The starting design was a nanobody (VHH) modelled against riboflavin kinase from Methanobacteriaceae, with all three CDR loops and part of its framework touching the enzyme. Every structure and outcome described here was computed, and none was measured in an assay.

Target sequence: MKFEGKVTSGLRKAGGFIQKEVYQEQYLDKLGFKPYPGTLNIKLNKGVDINIKKKYEKRLKIIEGNNELGDVYFLMASISNDKTTTNGAILFPTKTVHKFDTLEFVSEEKLRDSMKLNDDSKVVISI

Starting nanobody: EVQLVESGGGVVQPGGSLRLSCVASRITYDLDFMAWYRQTPGNQRDWLATISNSGRTYYADSVKGRFTVSRDNAKNTVYLQMNSLRPEDTALYYCRDYFYDYWGQGTLVTVSS

Predicted complex (target, then binder):
Amino acid sequence: MKFEGKVTSGLRKAGGFIQKEVYQEQYLDKLGFKPYPGTLNIKLNKGVDINIKKKYEKRLKIIEGNNELGDVYFLMASISNDKTTTNGAILFPTKTVHKFDTLEFVSEEKLRDSMKLNDDSKVVISI
Amino acid sequence: EVQLVESGGGVVQPGGSLRLSCVASRITYDLDFMAWYRQTPGNQRDWLATISNSGRTYYADSVKGRFTVSRDNAKNTVYLQMNSLRPEDTALYYCRDYFYDYWGQGTLVTVSS
């Protein structure tokens, strides 16, 4: 299934969170890659009314937290622009998934650099 | 849907080598993160190594330096070269595609005198 959107500026909440030791020990076994410590935020195009986390619930990978850090859910996906497709995952922190029109995407690379993306760059997410 | 088939397992003596292959068929997208796991009876599958489509690799400490993962993208094939094999490497070896979480049926490696 494919979802069109545009790159947006996000809050700087994910880079430090991704690097926490409790999560780092699980990435290779559960995701198959080590995420770059930063997310790409994507505002989905108007008219998308799908709770992606719920729709793909059976495919979610759970990176377990601890007493202080919550679980983080990942859905394997790819991101494309007009030149490049990159594999990675959609990240769903337990505490912040209340909007269905914005996704956080991770890969092994810093996607803004590797795909030459700026705010408002058009992208396609494939699940 | 992708179908993964492992091969190359067999019986070897301690200190020996084997090369496993995992062939993917019915591909509708470019494979990226592929991995090798192994399993002994009554235990969970243990992650051993991952390789991306660009050739970046990751290894579990238990096999680092002895096992090498590689790939041939033109053949949709991933390999596990296993050297300096030990009796504790005896297991059923699986390959895995992380995108849709497909697994092969496994190939048996037995390391014994």
């Amino acid at each position: 299934m494919k979802f069109e959107g545009k790159v947006t500026s996000g809050l700087r909440k994910a880079g430090g969170f991704i690097q926490k030791e409790v999560y780092q020990e699980q990435y290779l076994d559960k995701l198959g890659f080590k995420p770059y410590p930063g997310t790409l935020n994507i505002k989905l195009n108007k008219g998308v009314d799908i709770n992606i986390k719920k729709k793909y619930e059976k495919r979610l990978k759970i990176i377990e937290g601890n007493n202080e850090l919550g679980d983080v859910y990942f859905l394997m996906a790819s991101i494309s622009n007009d030149k490049t497709t990159t594999n990675g995952a959609i990240l769903f922190p337990t505490k912040t998934v209340h909007k269905f029109d914005t996704l956080e995407f991770v890969s092994e690379e810093k996607l803004r650099d590797s795909m030459k993306l700026n705010d408002d760059s058009k992208v396609v997410i494939s699940i | 849907e992708v179908q993964l088939v492992e091969s190359g397992g067999g019986v070897v003596q301690p200190g020996g080598s084997l090369r496993l292959s995992c062939v993917a068929s019915r591909i509708t997208y470019d494979l990226d993160f592929m991995a090798w796991y192994r399993q002994t009876p009554g235990n969970q599958r243990d992650w051993l190594a991952t390789i991306s489509n660009s050739g970046r690799t990751y290894y579990a400490d238990s096999v680092k330096g002895r096992f090498t993962v590689s790939r041939d993208n033109a053949k949709n094939t991933v390999y596990l070269q296993m050297n300096s094999l030990r009796p504790e490497d005896t297991a059923l070896y699986y390959c895995r595609d992380y995108f849709y979480d497909y697994w092969g049926q496994g190939t048996l490696v037995t390391v014994s005198s």

Numbering runs sequentially along each chain, without an antibody scheme. In CDR1, binder F33 lay against a largely nonpolar patch that included target G32, F33 and M76. CDR2 residues R56 and Y58 met target E108. Framework Y37 and CDR3 residues R96 and Y98 hydrogen-bonded to the target helix at D29, with framework W47 alongside, while binder F99 rested on a target strand at M76 and A77. Each variant was compared with the parent sequence, meaning the best design up to that point.

The first swap, Y58F, removed the hydroxyl from a CDR2 tyrosine that touched target L28, F33 and K34 and hydrogen-bonded to E108. It was strongly disfavored by the calculation. No reliable pose emerged, suggesting that the hydroxyl helped locate CDR2 on the glutamate.

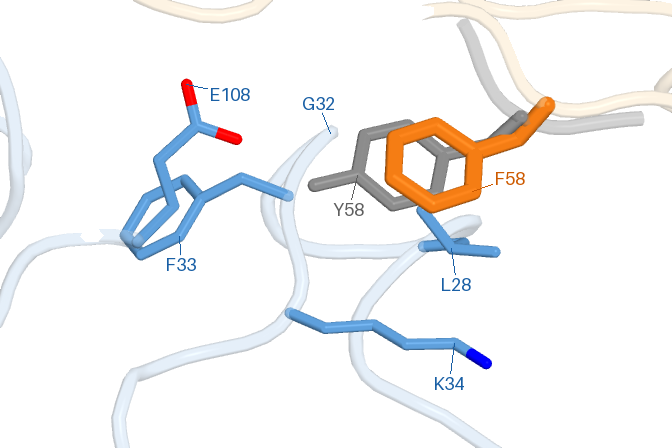
Y58F is shown near target L28, F33, K34 and E108, with the old side chain gray, the new one orange and target residues blue. The close-ups each come from a single predicted structure, whose polar contacts are dashed; the discussion ignores those that don't recur across predictions.

F33L/D101Y changed the CDR1 ring that contacted target G32, F33, M76, N87 and E108, and the CDR3 aspartate paired with target K61. This variant underperformed badly in silico and had no dependable placement. Reduced nonpolar coverage, the missing salt bridge or both could have been responsible.

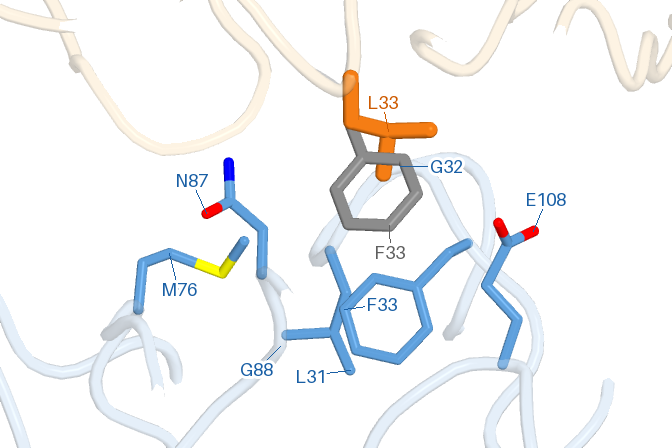
F33L is overlaid on the parent pose near target G32, F33, M76 and N87.

In S52D/Y98N, the CDR2 serine had only grazed target E108, whereas the CDR3 tyrosine had lain along target D29 to G32 and hydrogen-bonded to the L28 and D29 backbone. The pair was predicted to impair binding severely, and its pose was uncertain. Aspartate may have repelled E108, and asparagine may have covered too little of the helix end.

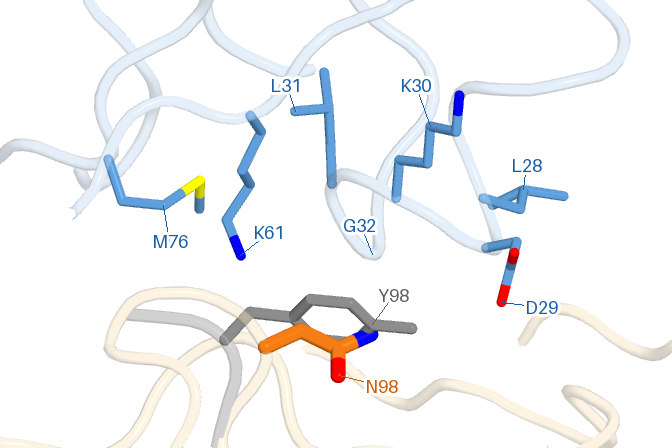
Y98N is overlaid on the parent pose beside target L28 to G32 and K61.

R96Q/F99D replaced two CDR3 residues: an arginine bonded to the target D29 backbone, close to the like-charged K61, and a phenylalanine on target M76 and A77. By the score, the variant was far inferior. It could not be placed with confidence, and a carboxylate plausibly suited that nonpolar strand surface poorly.

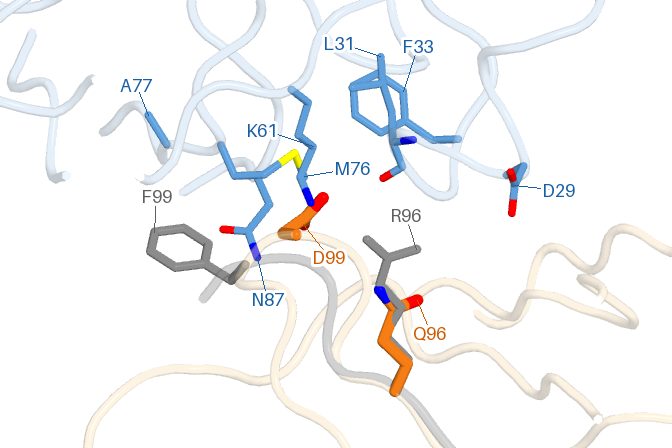
R96Q/F99D is overlaid on the parent pose near target D29, K61, M76 and A77.

Y58D/R96Y exchanged the tyrosine spanning target L28, F33, K34 and E108, along with the arginine at target D29. The calculation disfavored it heavily and gave no trustworthy pose. Putting an acid near E108 was one likely cost, and losing arginine's flexible reach was another.

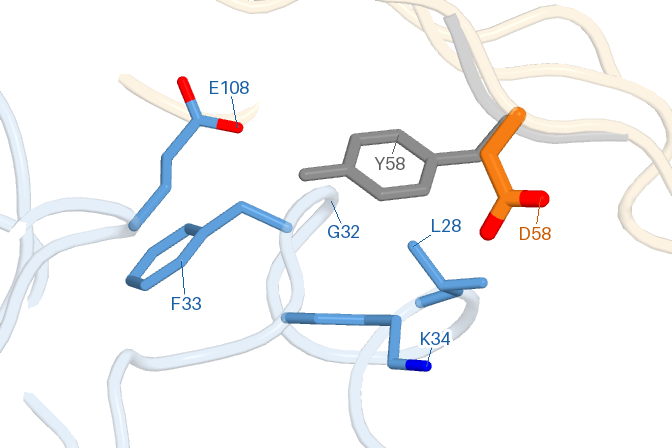
Y58D is overlaid on the parent pose among target L28, F33, K34 and E108.

D32H/Y58F altered the CDR1 aspartate resting on target N87 and again removed the hydroxyl bonded to target E108. It was expected to reduce affinity. H32 gained a hydrogen bond to N87, but F58 touched only target L28. Binder R56 lost its salt bridge to E108, and a new bond from binder S54 to that glutamate apparently did not compensate.

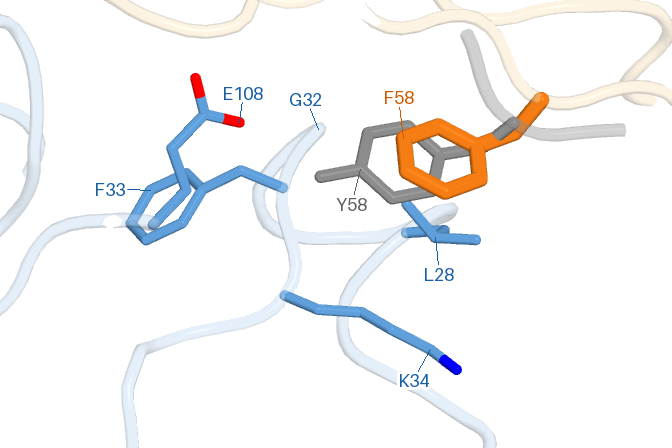
Y58F is shown with target L28, F33, K34 and E108.

D32P/R56Y changed the same neighbor of target N87 together with the CDR2 arginine salt-bridged to target E108. This variant outperformed the starting design in silico and became the parent sequence. P32 still touched N87, while Y56 lay across target E108 and E109. A stiffer CDR1 or a broad ring contact may have outweighed the lost charge pair, though neither swap was tested alone.

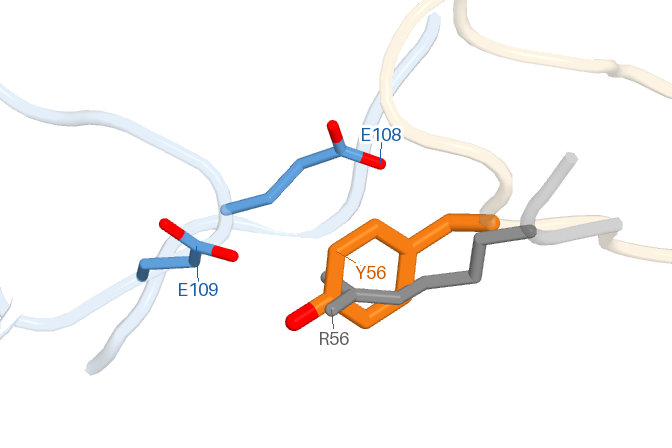
R56Y is shown beside target E108 and E109.

S52W/Y100S replaced a serine that now hydrogen-bonded to target E108 and a CDR3 tyrosine that leaned on target R59. A large reduction in affinity was predicted. No convincing pose was found, perhaps because tryptophan was too bulky for the serine's place beside the glutamate.

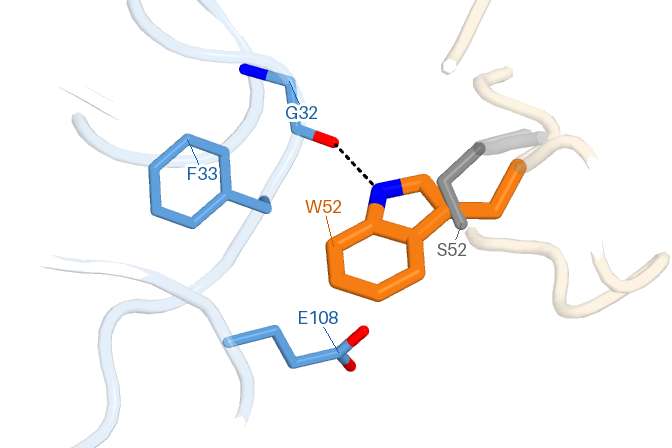
S52W is shown near target G32, F33 and E108.

R96H/F99L shortened the side chains that reached the target D29 backbone and target M76 and A77. The result was markedly inferior by the score. H96 made no lasting contact, L99 kept only M76, and binder S52 and Y98 lost hydrogen bonds to target E108 and D29, respectively. Shorter reach in CDR3 seemed to loosen the wider interface.

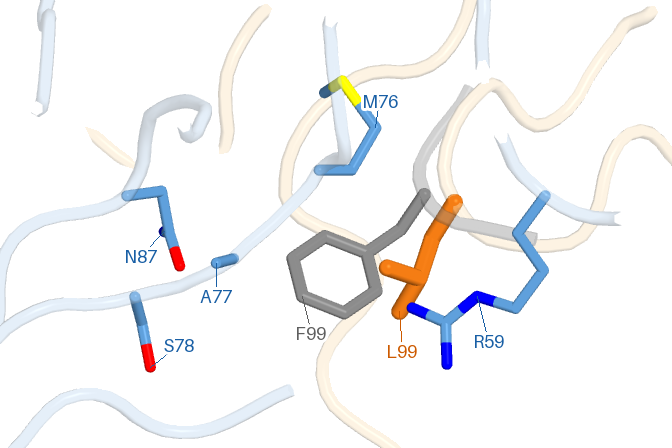
F99L is shown against target M76, A77 and N87.

Y56L/Y98E removed two rings, one on target E108 and E109 and the other along target L28 to G32. It was strongly disfavored by the calculation, leaving the pose unresolved. Leucine offered less flat surface, and the new glutamate may have been repelled by target D29.

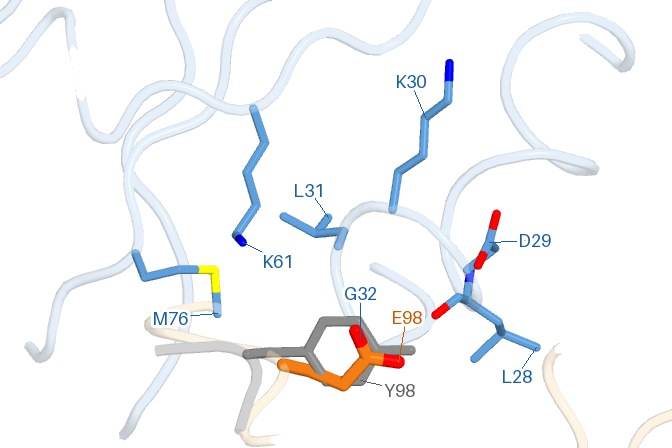
Y98E is overlaid on the parent pose near target L28 to G32 and K61.

F99W enlarged the CDR3 ring on target M76 and A77. This single swap was predicted to improve binding and was carried forward. W99 kept both contacts and also reached target N87, although binder Y98 lost its bond to the target D29 backbone. The indole probably covered the strand surface more completely.

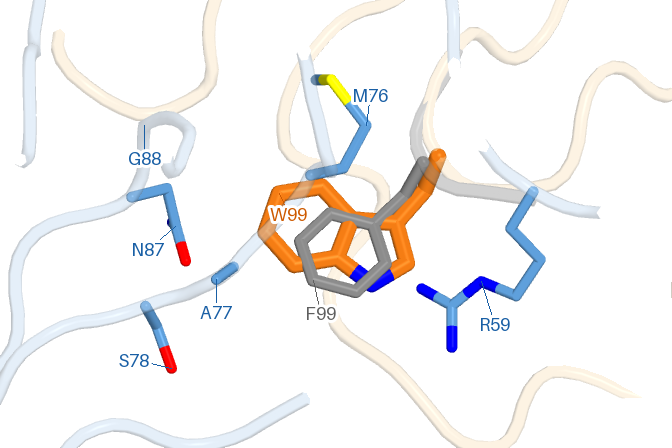
F99W is shown against target M76, A77, S78 and N87.

D30G/R96Y changed a CDR1 aspartate that only brushed target N87 and the arginine bonded to the target D29 backbone. In silico it underperformed the new parent sequence by a wide margin, with no credible pose. Loss of the arginine was a plausible cause, though glycine could also have loosened CDR1.

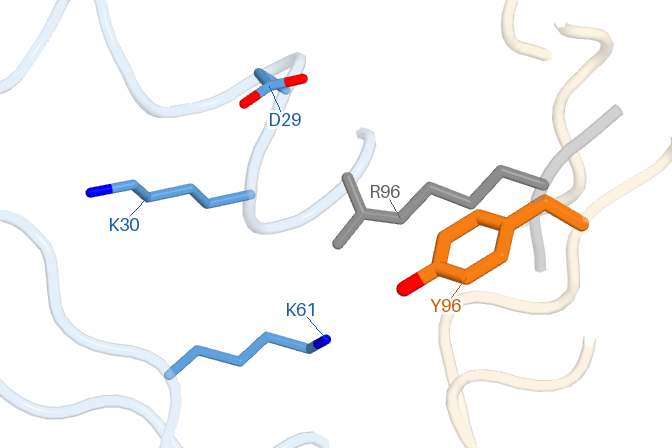
R96Y is shown near target D29, K30 and K61.

Y98I replaced the ring that touched target K30, L31 and G32 and hydrogen-bonded to the L28 backbone. The variant was inferior by the score. I98 retained L31, G32 and a backbone hydrogen bond to target K61, but binder F33 lost contact with target G32, G88 and E108. The branched side chain may have disturbed the seating of that ring.

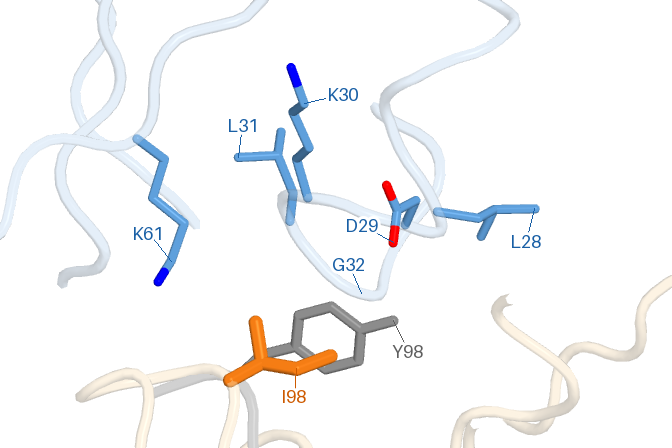
Y98I is shown beside target L28 to G32 and K61.

Y98H/Y100V changed the same tyrosine at the target helix end, plus the one resting on target R59. The calculation favored this pair, and it became the parent sequence. H98 kept the same contacts as isoleucine had, V100 had no persistent partner, and binder Y58 lost contact with target F33. However, binder R96 gained a salt bridge to target D29, and binder F33 stayed seated. Those features might explain the gain, which could not be assigned to either swap alone.

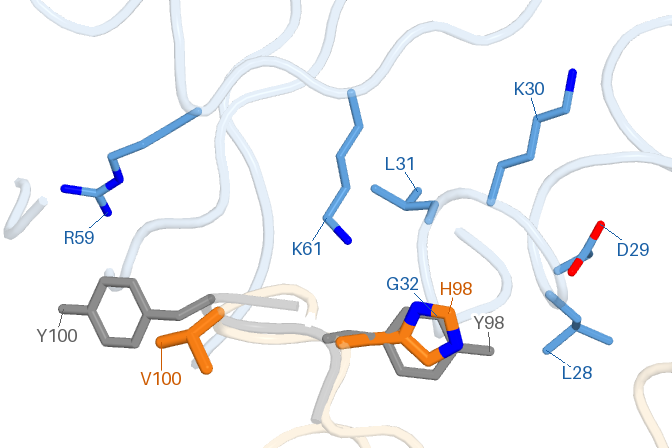
Y98H/Y100V is shown with target D29, L31, G32, R59 and K61.

Y56G deleted the side chain that lay on target E108 and E109 and by now hydrogen-bonded to E109. It was expected to reduce affinity sharply. Glycine made no stable contact and no other contacts were lost, which pointed to the tyrosine's own contribution, perhaps compounded by a more flexible CDR2.

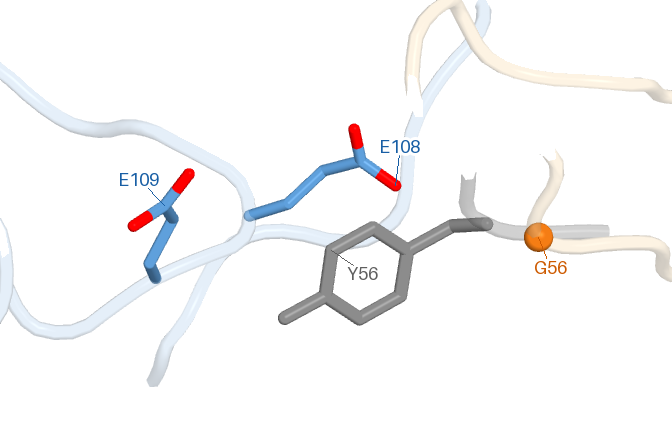
Y56G is shown beside target E108 and E109.

F33I/S52T changed the ring touching target G32, F33, M76, N87, G88 and E108, and the serine bonded to E108. The score placed it far below the parent sequence. T52 preserved the hydrogen bond, but I33 reached only target G32 and F33, and binder P32 and W99 both lost target N87. New contacts from binder T50, N53 and Y58 apparently could not replace the ring's coverage.

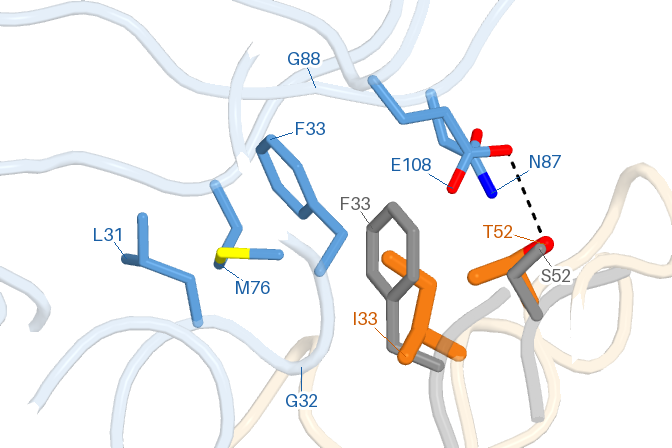
F33I/S52T is shown among target G32, F33, M76, N87 and E108.

H98F/W99F put phenylalanine in place of both the histidine on target L31 and G32 and the tryptophan on target M76, A77 and N87. Binding was predicted to be greatly impaired, and no pose was dependable. Undoing F99W probably cost something, but F99 had been compatible with a defined pose earlier, so a wholly nonpolar ring at binder position 98 may also have fitted poorly.

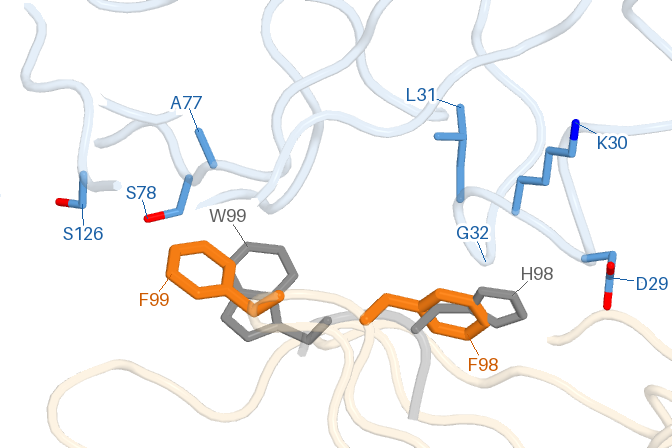
H98F/W99F is shown near target D29 to G32, A77 and S78.

Y58H/R96M replaced the tyrosine contacting target L28, K34 and E108 and the arginine now holding target D29 by both backbone and side chain. It was heavily disfavored by the calculation, with an uncertain pose. Methionine could not reproduce those polar bonds, and histidine may have fallen short of E108.

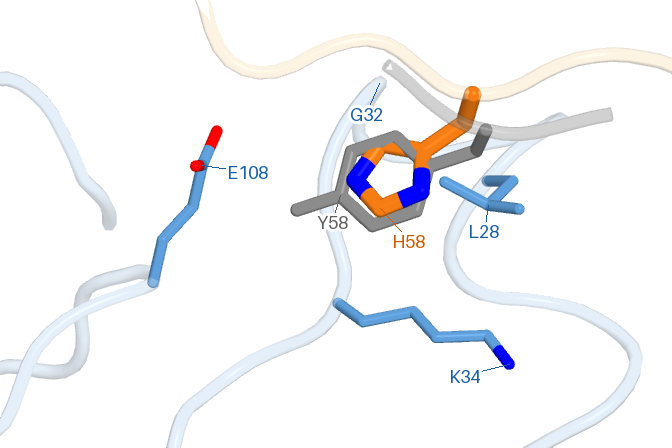
Y58H is shown with target L28, G32, K34 and E108.

F33I/Y58L put aliphatic residues in place of the ring on the target patch around G32 and M76 and the ring spanning target L28, K34 and E108. The variant underperformed severely in silico. Without a reliable pose, contacts could not explain the result, though it agreed with the other swaps at both positions.

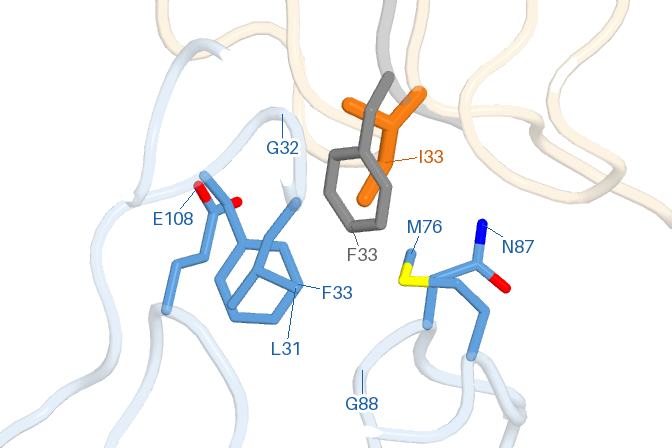
F33I is shown near target G32, F33, M76, N87 and G88.

The best design overall carried D32P/R56Y/Y98H/F99W/Y100V. It was far superior to the starting design by the score, and its interface was predicted with confidence.

Final nanobody: EVQLVESGGGVVQPGGSLRLSCVASRITYDLPFMAWYRQTPGNQRDWLATISNSGYTYYADSVKGRFTVSRDNAKNTVYLQMNSLRPEDTALYYCRDHWVDYWGQGTLVTVSS

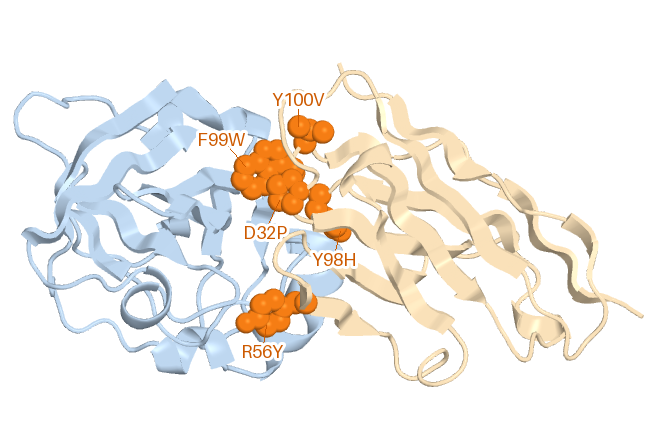
The final complex is shown with the target pale blue, the binder pale orange and the side chains that differ from the start as orange spheres.

Against this target, the predictions favored broad aromatic contacts supported by a few well-placed polar bonds. On the binder, that meant phenylalanine at 33 for the patch around target G32 and M76, tryptophan at 99 for target M76, A77 and N87, and tyrosines at 56 and 58 to bond with target E109 and E108. Single swaps supported the choices at 56, 58 and 99, whereas the case for 33 came from paired swaps.

The predictions also favored keeping arginine at 96 opposite target D29 and a small serine at 52 beside E108, again on paired evidence. Proline at 32, histidine at 98 and valine at 100 were accommodated, and the contact with target R59 appeared dispensable. Binder Y37, W47 and D101 continued to meet target D29, L28 and K61, respectively, but were never tested individually. The changes to avoid, as computed, were shrinking the rings at 33, 56, 58 or 99, replacing R96, crowding position 52, and placing new acids near target D29, E108 or the nonpolar surface at M76.